A binder at this site on a carboxypeptidase regulatory-like domain-containing protein from unclassified Acidobacteriota has to satisfy a chemically mixed surface. Acidic and basic side chains lie among aliphatic ones across loops, strands and a short helix, so covering the nonpolar parts risks burying polar groups without partners.

Target sequence: MGISRRKHVVVCVLCAFCGYSLLAQTNYSLIKGTVFTAEGQSFQGAKVTVIRMDIDAKQQKKTRREAVSDRLGEFAFRLAVGPAKFHLTVEAAGFPKQEKDVEILGDERADVSIVLKK

Starting nanobody (VHH): EVQLLESGGGEVQPGGSLRLSCAASGFTFSESAISWYRQAPGKQREWVSTISDGGRPYYAESVKGRFTISRDNAKNTLYLQMSSLRAEDTAVYYCAKLYFDDDDDDDENLKAYWGQGTLVTVKP

Predicted structure:
């Protein structure tokens, strides 16, 4: 019973025979990113917040997700599918808050690099 | 019923300007984020611009500096002022209101109300 509701509409995966890719498709947009220092080192512990820019303010709380960069500086978000622009906010100890916009055209993956600046 | 009615499309020369309008009804416009999308022949629909309920604008990189989104909450109308138009701006332009369903029993899929679209053609 651990199936996320965000996976209801899956990306085209054809499963007509054992061994086929299931026609069930991923039903999310993926943002995957890495946080670095200006020196090129991975930064662990950055709080990354994402919101969807094309939805009412009343519902933006529902779209808000948070992640913390891991030991490799990595974070990821699984988000509702659709052509959209997402706004990332990055908070890291010793750095001013930073912002970055990410555009996704559907059930695609966006890869993001964030370099912390003073 | 939510309705979105675009107008203002037409033919224009490269470098020209057009202003698109979207008349909205059936929801509280002043509390809504509203967007413009476009679809060129043979291409996927792409995001162009969004304006928040507070009036903060956001733009796709391909139109930044050339297009201006605005709203008039008294008239329930969304605008897109397009300038410095190029051939690649030729498309059907849609206004859209995206929303999550009010179903309480699980996460909602993102949905949209779309207008009928208005054609913009940039010709040499």
């Amino acid at each position: 019973m651990g199936i996320s509701r965000r996976k209801h509409v899956v990306v085209c995966v054809l499963c007509a025979f054992c061994g086929y890719s299931l026609l069930a498709q991923t039903n999310y947009s993926l943002i995957k990113g890495t946080v670095f220092t200006a020196e090129g080192q991975s930064f662990q512990g950055a709080k990354v917040t994402v919101i969807r820019m094309d939805i009412d303010a009343k519902q933006q709380k529902k779209t808000r997700r948070e992640a913390v960069s891991d030991r490799l500086g990595e974070f990821a978000f699984r988000l509702a599918v659709g052509p959209a622009k997402f706004h990332l906010t990055v908070e890291a100890a010793g750095f001013p808050k930073q912002e970055k916009d990410v555009e996704i055209l559907g059930d695609e993956r966006a890869d993001v690099s964030i370099v912390l600046k003073k | 019923e939510v309705q979105l009615l675009e107008s203002g499309g037409g033919e224009v020369q490269p470098g020209g300007s057009l202003r698109l309008s979207c008349a909205a009804s059936g929801f509280t416009f002043s509390e809504s984020a509203i967007s413009w999308y476009r679809q060129a022949p043979g291409k996927q629909r792409e995001w162009v611009s969004t304006i928040s309920d507070g009036g903060r604008p956001y733009y796709a990189e391909s139109v930044k500096g050339r297009f201006t989104i605005s709203r008039d909450n008294a008239k329930n109308t969304l605008y897109l002022q397009m300038s410095s138009l190029r051939a690649e701006d030729t498309a059907v332009y849609y206004c859209a209101k995206l929303y999550f369903d009010d179903d309480d029993d699980d996460d909602e899929n993102l949905k949209a109300y779309w207008g009928q679209g208005t054609l913009v053609t940039v010709k040499p």

Numbering is sequential along each chain and follows no antibody scheme. All structures and effects on binding described here are computed, not measured. Each variant is made from the template, the best design up to that point, and compared with it.

There is reason to expect that L98I with Y99G makes binding to the target weaker. In the template, these CDR3 residues sit lightly on the target, L98 near its R52, D54, I55 and P83, and Y99 near its I55 and Q59. The variant cannot be placed reliably. Branching close to the backbone and a flexible glycine could each unsettle the loop, but their effects cannot be separated.

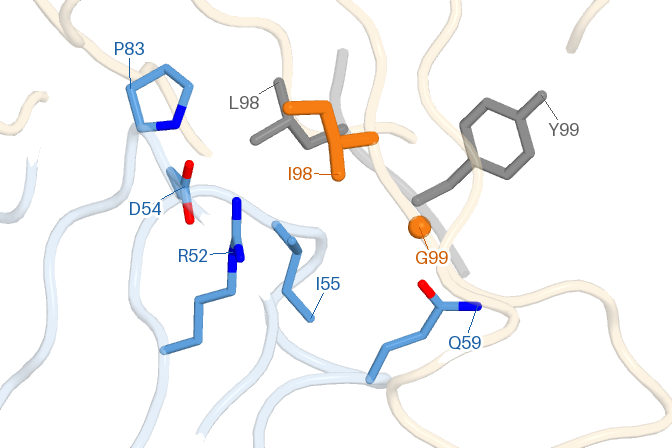
L98I and Y99G near target R52, D54, I55, Q59 and P83, with old side chains gray, new ones orange and target residues blue. Throughout, dashed lines are the polar contacts of just the one model drawn; a bond that most other predictions lack is treated as absent in the text.

As far as binding the target goes, L98W is predicted to be beneficial. Where leucine only grazes the surface, tryptophan lies against target R52, D54 and G82 and hydrogen-bonds to D54. The indole's broad face and NH donor plausibly suit this partly polar patch. The pose also shifts: binder W47 reaches target A84, and binder F100 settles against target Q59 and K62, giving up A80 and its backbone hydrogen bond to Q59. L98W enters the template.

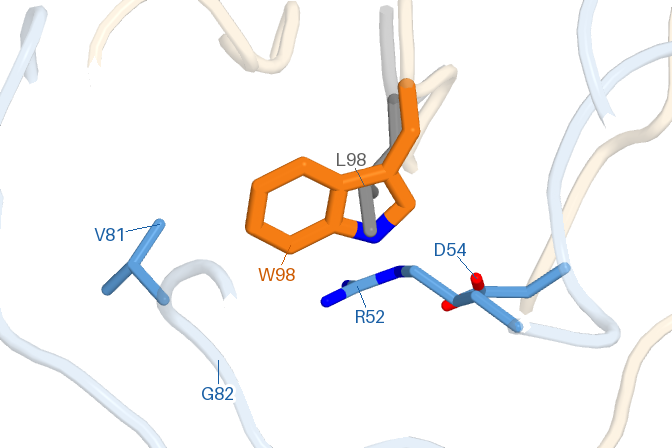
L98W with target R52, D54, V81 and G82, the old binder laid onto the new pose.

E31D and D107E in the binder likely leave it on par with the template. The shorter acid at CDR1 position 31 loses the salt bridge to target K58. In CDR3, E107 trades a salt bridge with target R65 for packing against R65 and L79, while keeping its contacts with target A80. These changes may offset each other or may both matter little. Neither is kept.

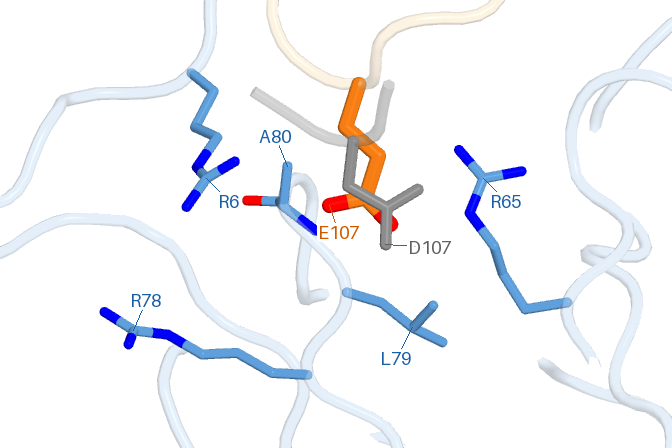
D107E with target R65, R78, L79 and A80.

For the A33R, K97N variant, we'd expect binding to be far weaker than the template's. Binder A33 fits against target I55 and makes a backbone hydrogen bond to target D56, which also forms a salt bridge with binder K97. No dependable pose emerges for the variant. Arginine may crowd a close fit, and asparagine removes the charge that complements D56, so either could be responsible.

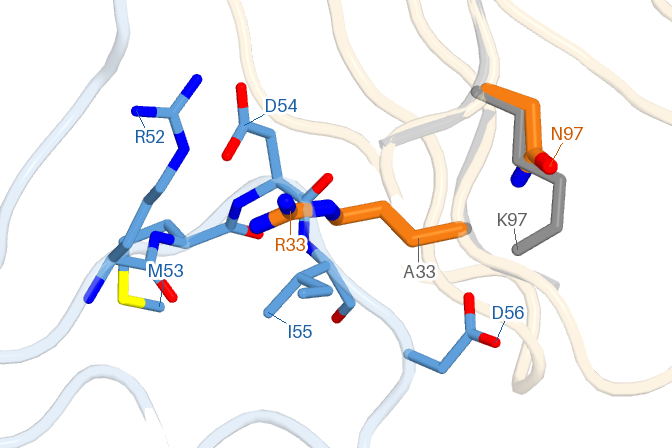
A33R and K97N laid onto the earlier design's pose, with target R52 through D56.

There is reason to expect that D102Q with D105Q weakens binding. CDR3 position 102 loses its backbone hydrogen bond to target K62, whereas Q105 preserves the aspartate's contacts with target K62 and R65. Binder W47 also leaves target A84. Removing negative charge beside these basic residues may reduce attraction or alter the loop's shape.

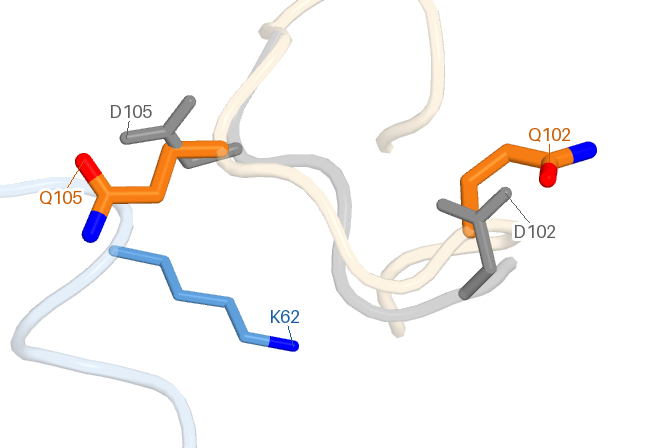
D102Q and D105Q with target K62, the old binder laid onto the new pose.

For binding the target, W98H is predicted to be highly detrimental. The template's tryptophan covers target R52, D54 and G82, while the histidine variant has no trustworthy placement. Histidine can also donate a hydrogen bond, but its smaller ring probably cannot reproduce the indole's reach and packing.

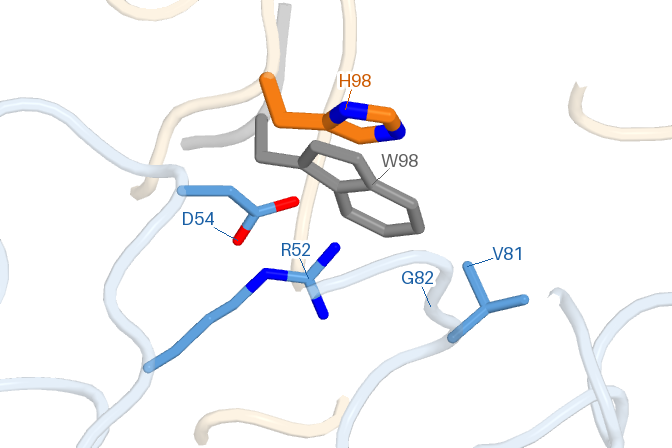
W98H with target R52, D54, V81 and G82.

Y59N likely gives a binder on par with the template. Both tyrosine and asparagine at this CDR2 position only brush target K85 and E103, suggesting that the aromatic ring contributes little. The template keeps Y59.

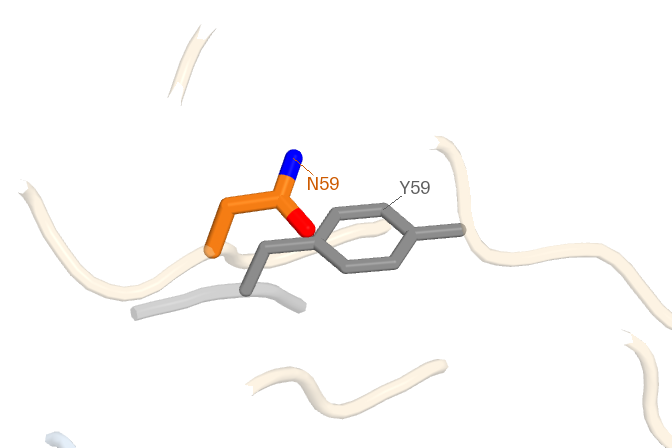
Y59N, with no target residue close enough to be drawn.

For the W98F variant, we'd expect much weaker binding than the template's. Phenylalanine is aromatic, but it is smaller than tryptophan and has no donor for target D54, and the modelled complex becomes uncertain. Taken with histidine, this suggests that the position benefits from size and hydrogen bonding together.

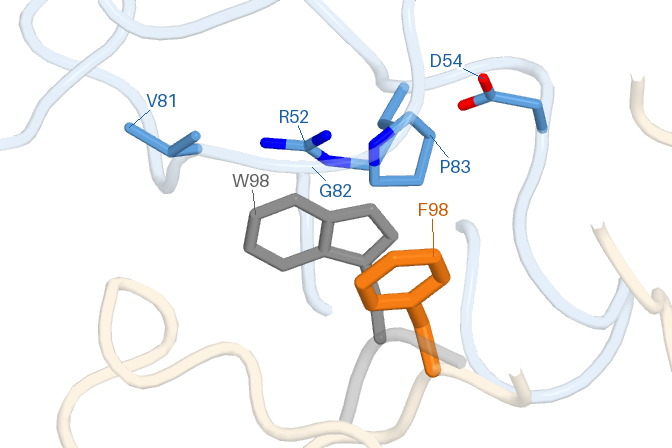
W98F with target R52, D54, V81, G82 and P83.

There is reason to expect that T50N with Y59E makes binding stronger. In CDR2, N50 stays against target D54 and adds a hydrogen bond to the backbone of target M53, a good use of an amide. E59 remains at the fringe of target K85 and E103. Elsewhere, binder W47 gains packing and a backbone-to-backbone hydrogen bond with target L105, and binder A33 meets target D54, although some CDR3 contacts with target I55 and A80 lapse. N50 offers the more visible explanation, but neither mutation is tested alone. Both join the template.

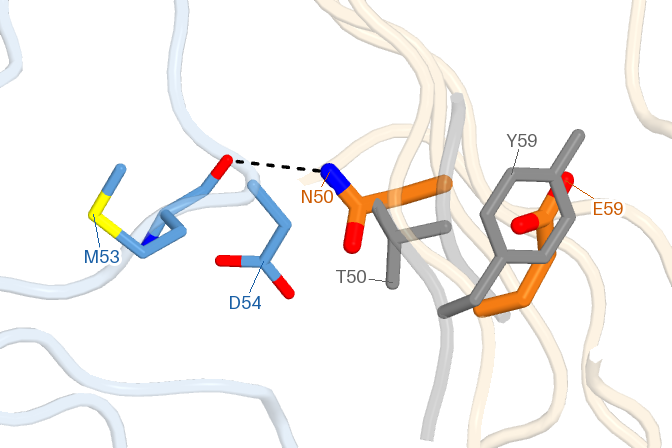
T50N and Y59E with target M53 and D54.

As far as binding goes, D104F is computed to be strongly detrimental. The CDR3 aspartate only skims target K62, and phenylalanine finds no lasting partner. Binder W47 loses its hold on target L105 and binder A33 leaves target D54, though binder F100 regains target I55. The slight local contact does not explain so large a loss; the aspartate may support the loop's conformation or its attraction to the basic helix.

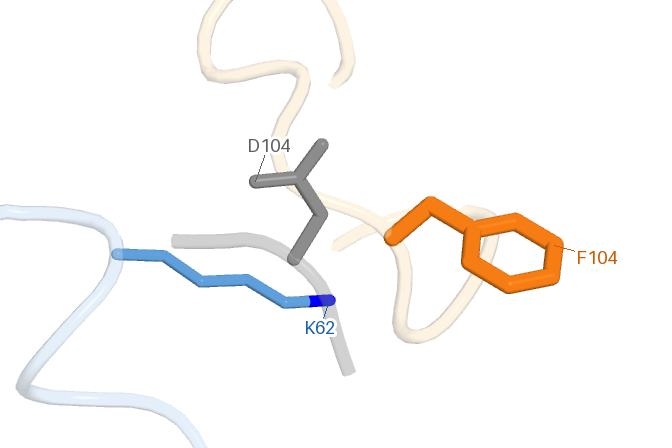
D104F with target K62.

With Y113E, the binder is likely on par with the template. Neither side chain at this CDR3 position steadily engages the target, which may explain the tolerance. Binder F100 recovers its backbone hydrogen bond to target Q59, while binder W98 loses contact with target I55 and binder D105 its backbone bond to target R65. The mutation is not carried forward.

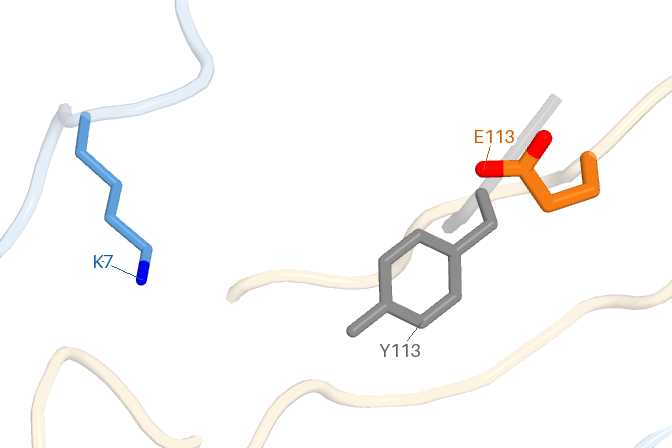
Y113E with target K7.

For the S32R variant, we'd expect binding to be far weaker than the template's. The small CDR1 serine lies at the edge of target D56, and with arginine no reliable pose is found. An opposite charge nearby is apparently not enough, perhaps because the long side chain has no room.

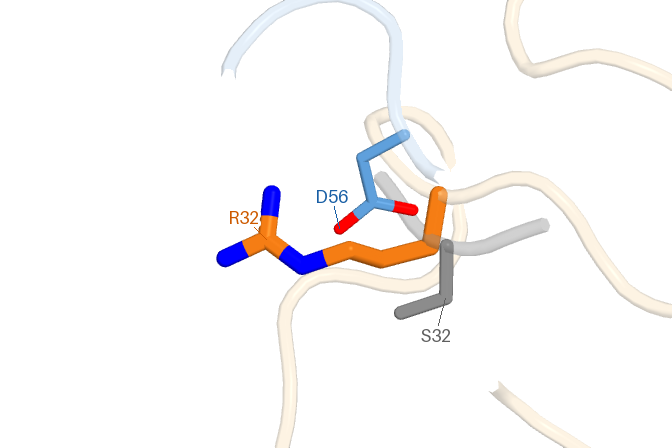
S32R with target D56.

There is reason to expect that D53S with D107E makes binding weaker. CDR2 position 53 loses its faint contact with target A57. Binder E107 retains the salt bridge to target R65, adds packing against target L79 and A80, and hydrogen-bonds to the A80 backbone. Binder F100 also gains contacts, but binder W98 loses packing against target D54 and I55, as does binder W47 against target L105. Those losses may outweigh the gains.

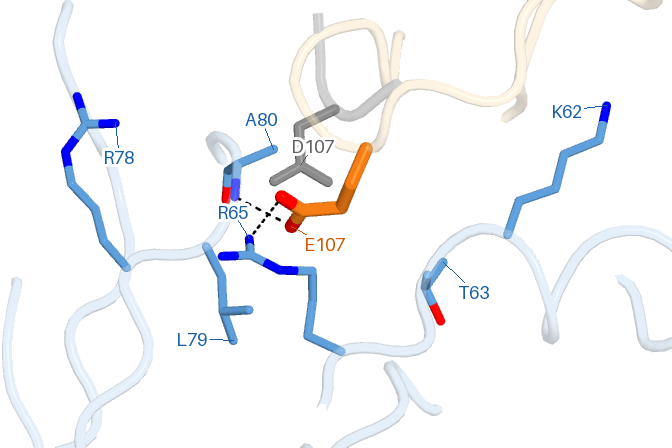
D107E with target K62, T63, R65, R78, L79 and A80.

In terms of binding, W98S is predicted to be severely detrimental. In this template, tryptophan spans target R52, D54, I55 and V81 and hydrogen-bonds to D54. The serine variant has no credible docked arrangement, consistent again with a need for the large indole, which a short hydroxyl side chain cannot replace.

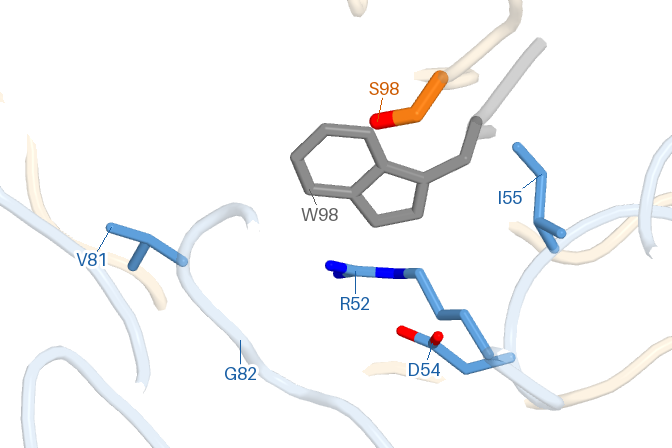
W98S with target R52, D54, I55, V81 and G82.

D107E alone likely makes a better binder than the template. The salt bridge to target R65 gives way to glancing contacts with target R65, L79, A80 and V81, which do not explain the gain. The longer side chain may instead let CDR3 settle differently: binder F100 and D104 gain backbone hydrogen bonds to target Q59 and K62, respectively, and binder E108 meets target A80. In exchange, packing lapses between binder W47 and target L105 and between binder W98 and target R52, as does binder D105's backbone bond to target R65. The result implicates D53S in the earlier loss on this same template. D107E is kept.

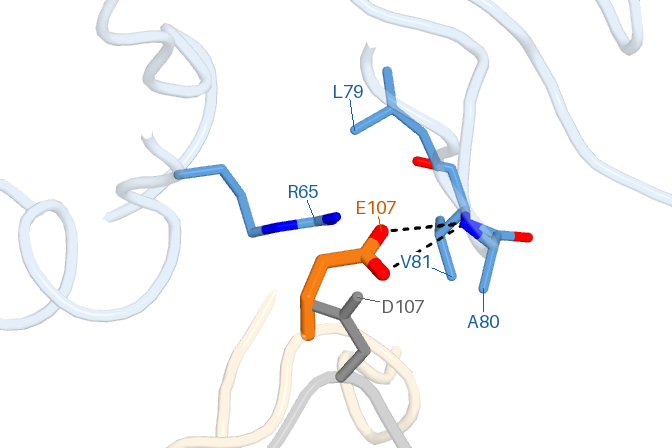
D107E with target R65, L79, A80 and V81, the old binder laid onto the new pose.

The best design overall carries T50N, Y59E, L98W and D107E. It is predicted to bind far better than the starting nanobody, and its interface is modelled with confidence.

Final sequence: EVQLLESGGGEVQPGGSLRLSCAASGFTFSESAISWYRQAPGKQREWVSNISDGGRPYEAESVKGRFTISRDNAKNTLYLQMSSLRAEDTAVYYCAKWYFDDDDDDEENLKAYWGQGTLVTVKP

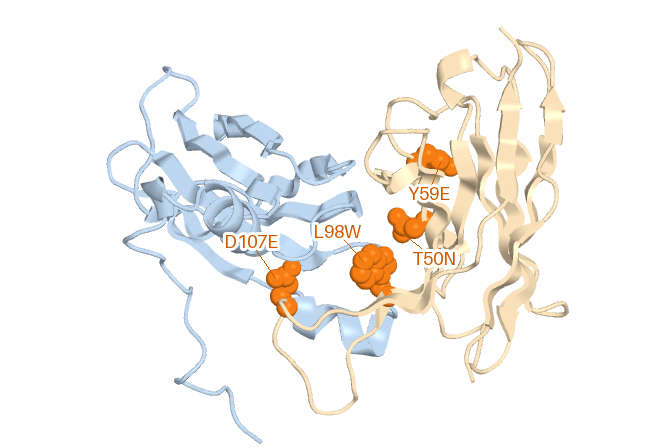
The whole final complex, with the target pale blue, the binder pale orange and the side chains that differ from the start as orange spheres.

The predictions most clearly favor tryptophan at binder position 98, hydrogen-bonding to target D54 and resting against target V81; histidine, phenylalanine and serine all fare far worse. Near target I55 and D56, they favor small residues at binder 32 and 33 and a positive K97, although the last two are only tested together. The binder's N50 and E59 are favored as a pair, with the amide reaching the target M53 backbone. Framework aromatics Y37 and W47, never varied, cover the target's P83 region.

Along the target's Q59 to T63 stretch, the models rely on binder F100 and the backbone of an acidic CDR3, and they prefer glutamate at binder 107. Binder positions 59 and 113 appear tolerant of the polar replacements tried. The predictions argue against arginine at binder 32, phenylalanine at 104, serine at 53, neutralizing 102 and 105 together, and the pairs A33R with K97N and L98I with Y99G.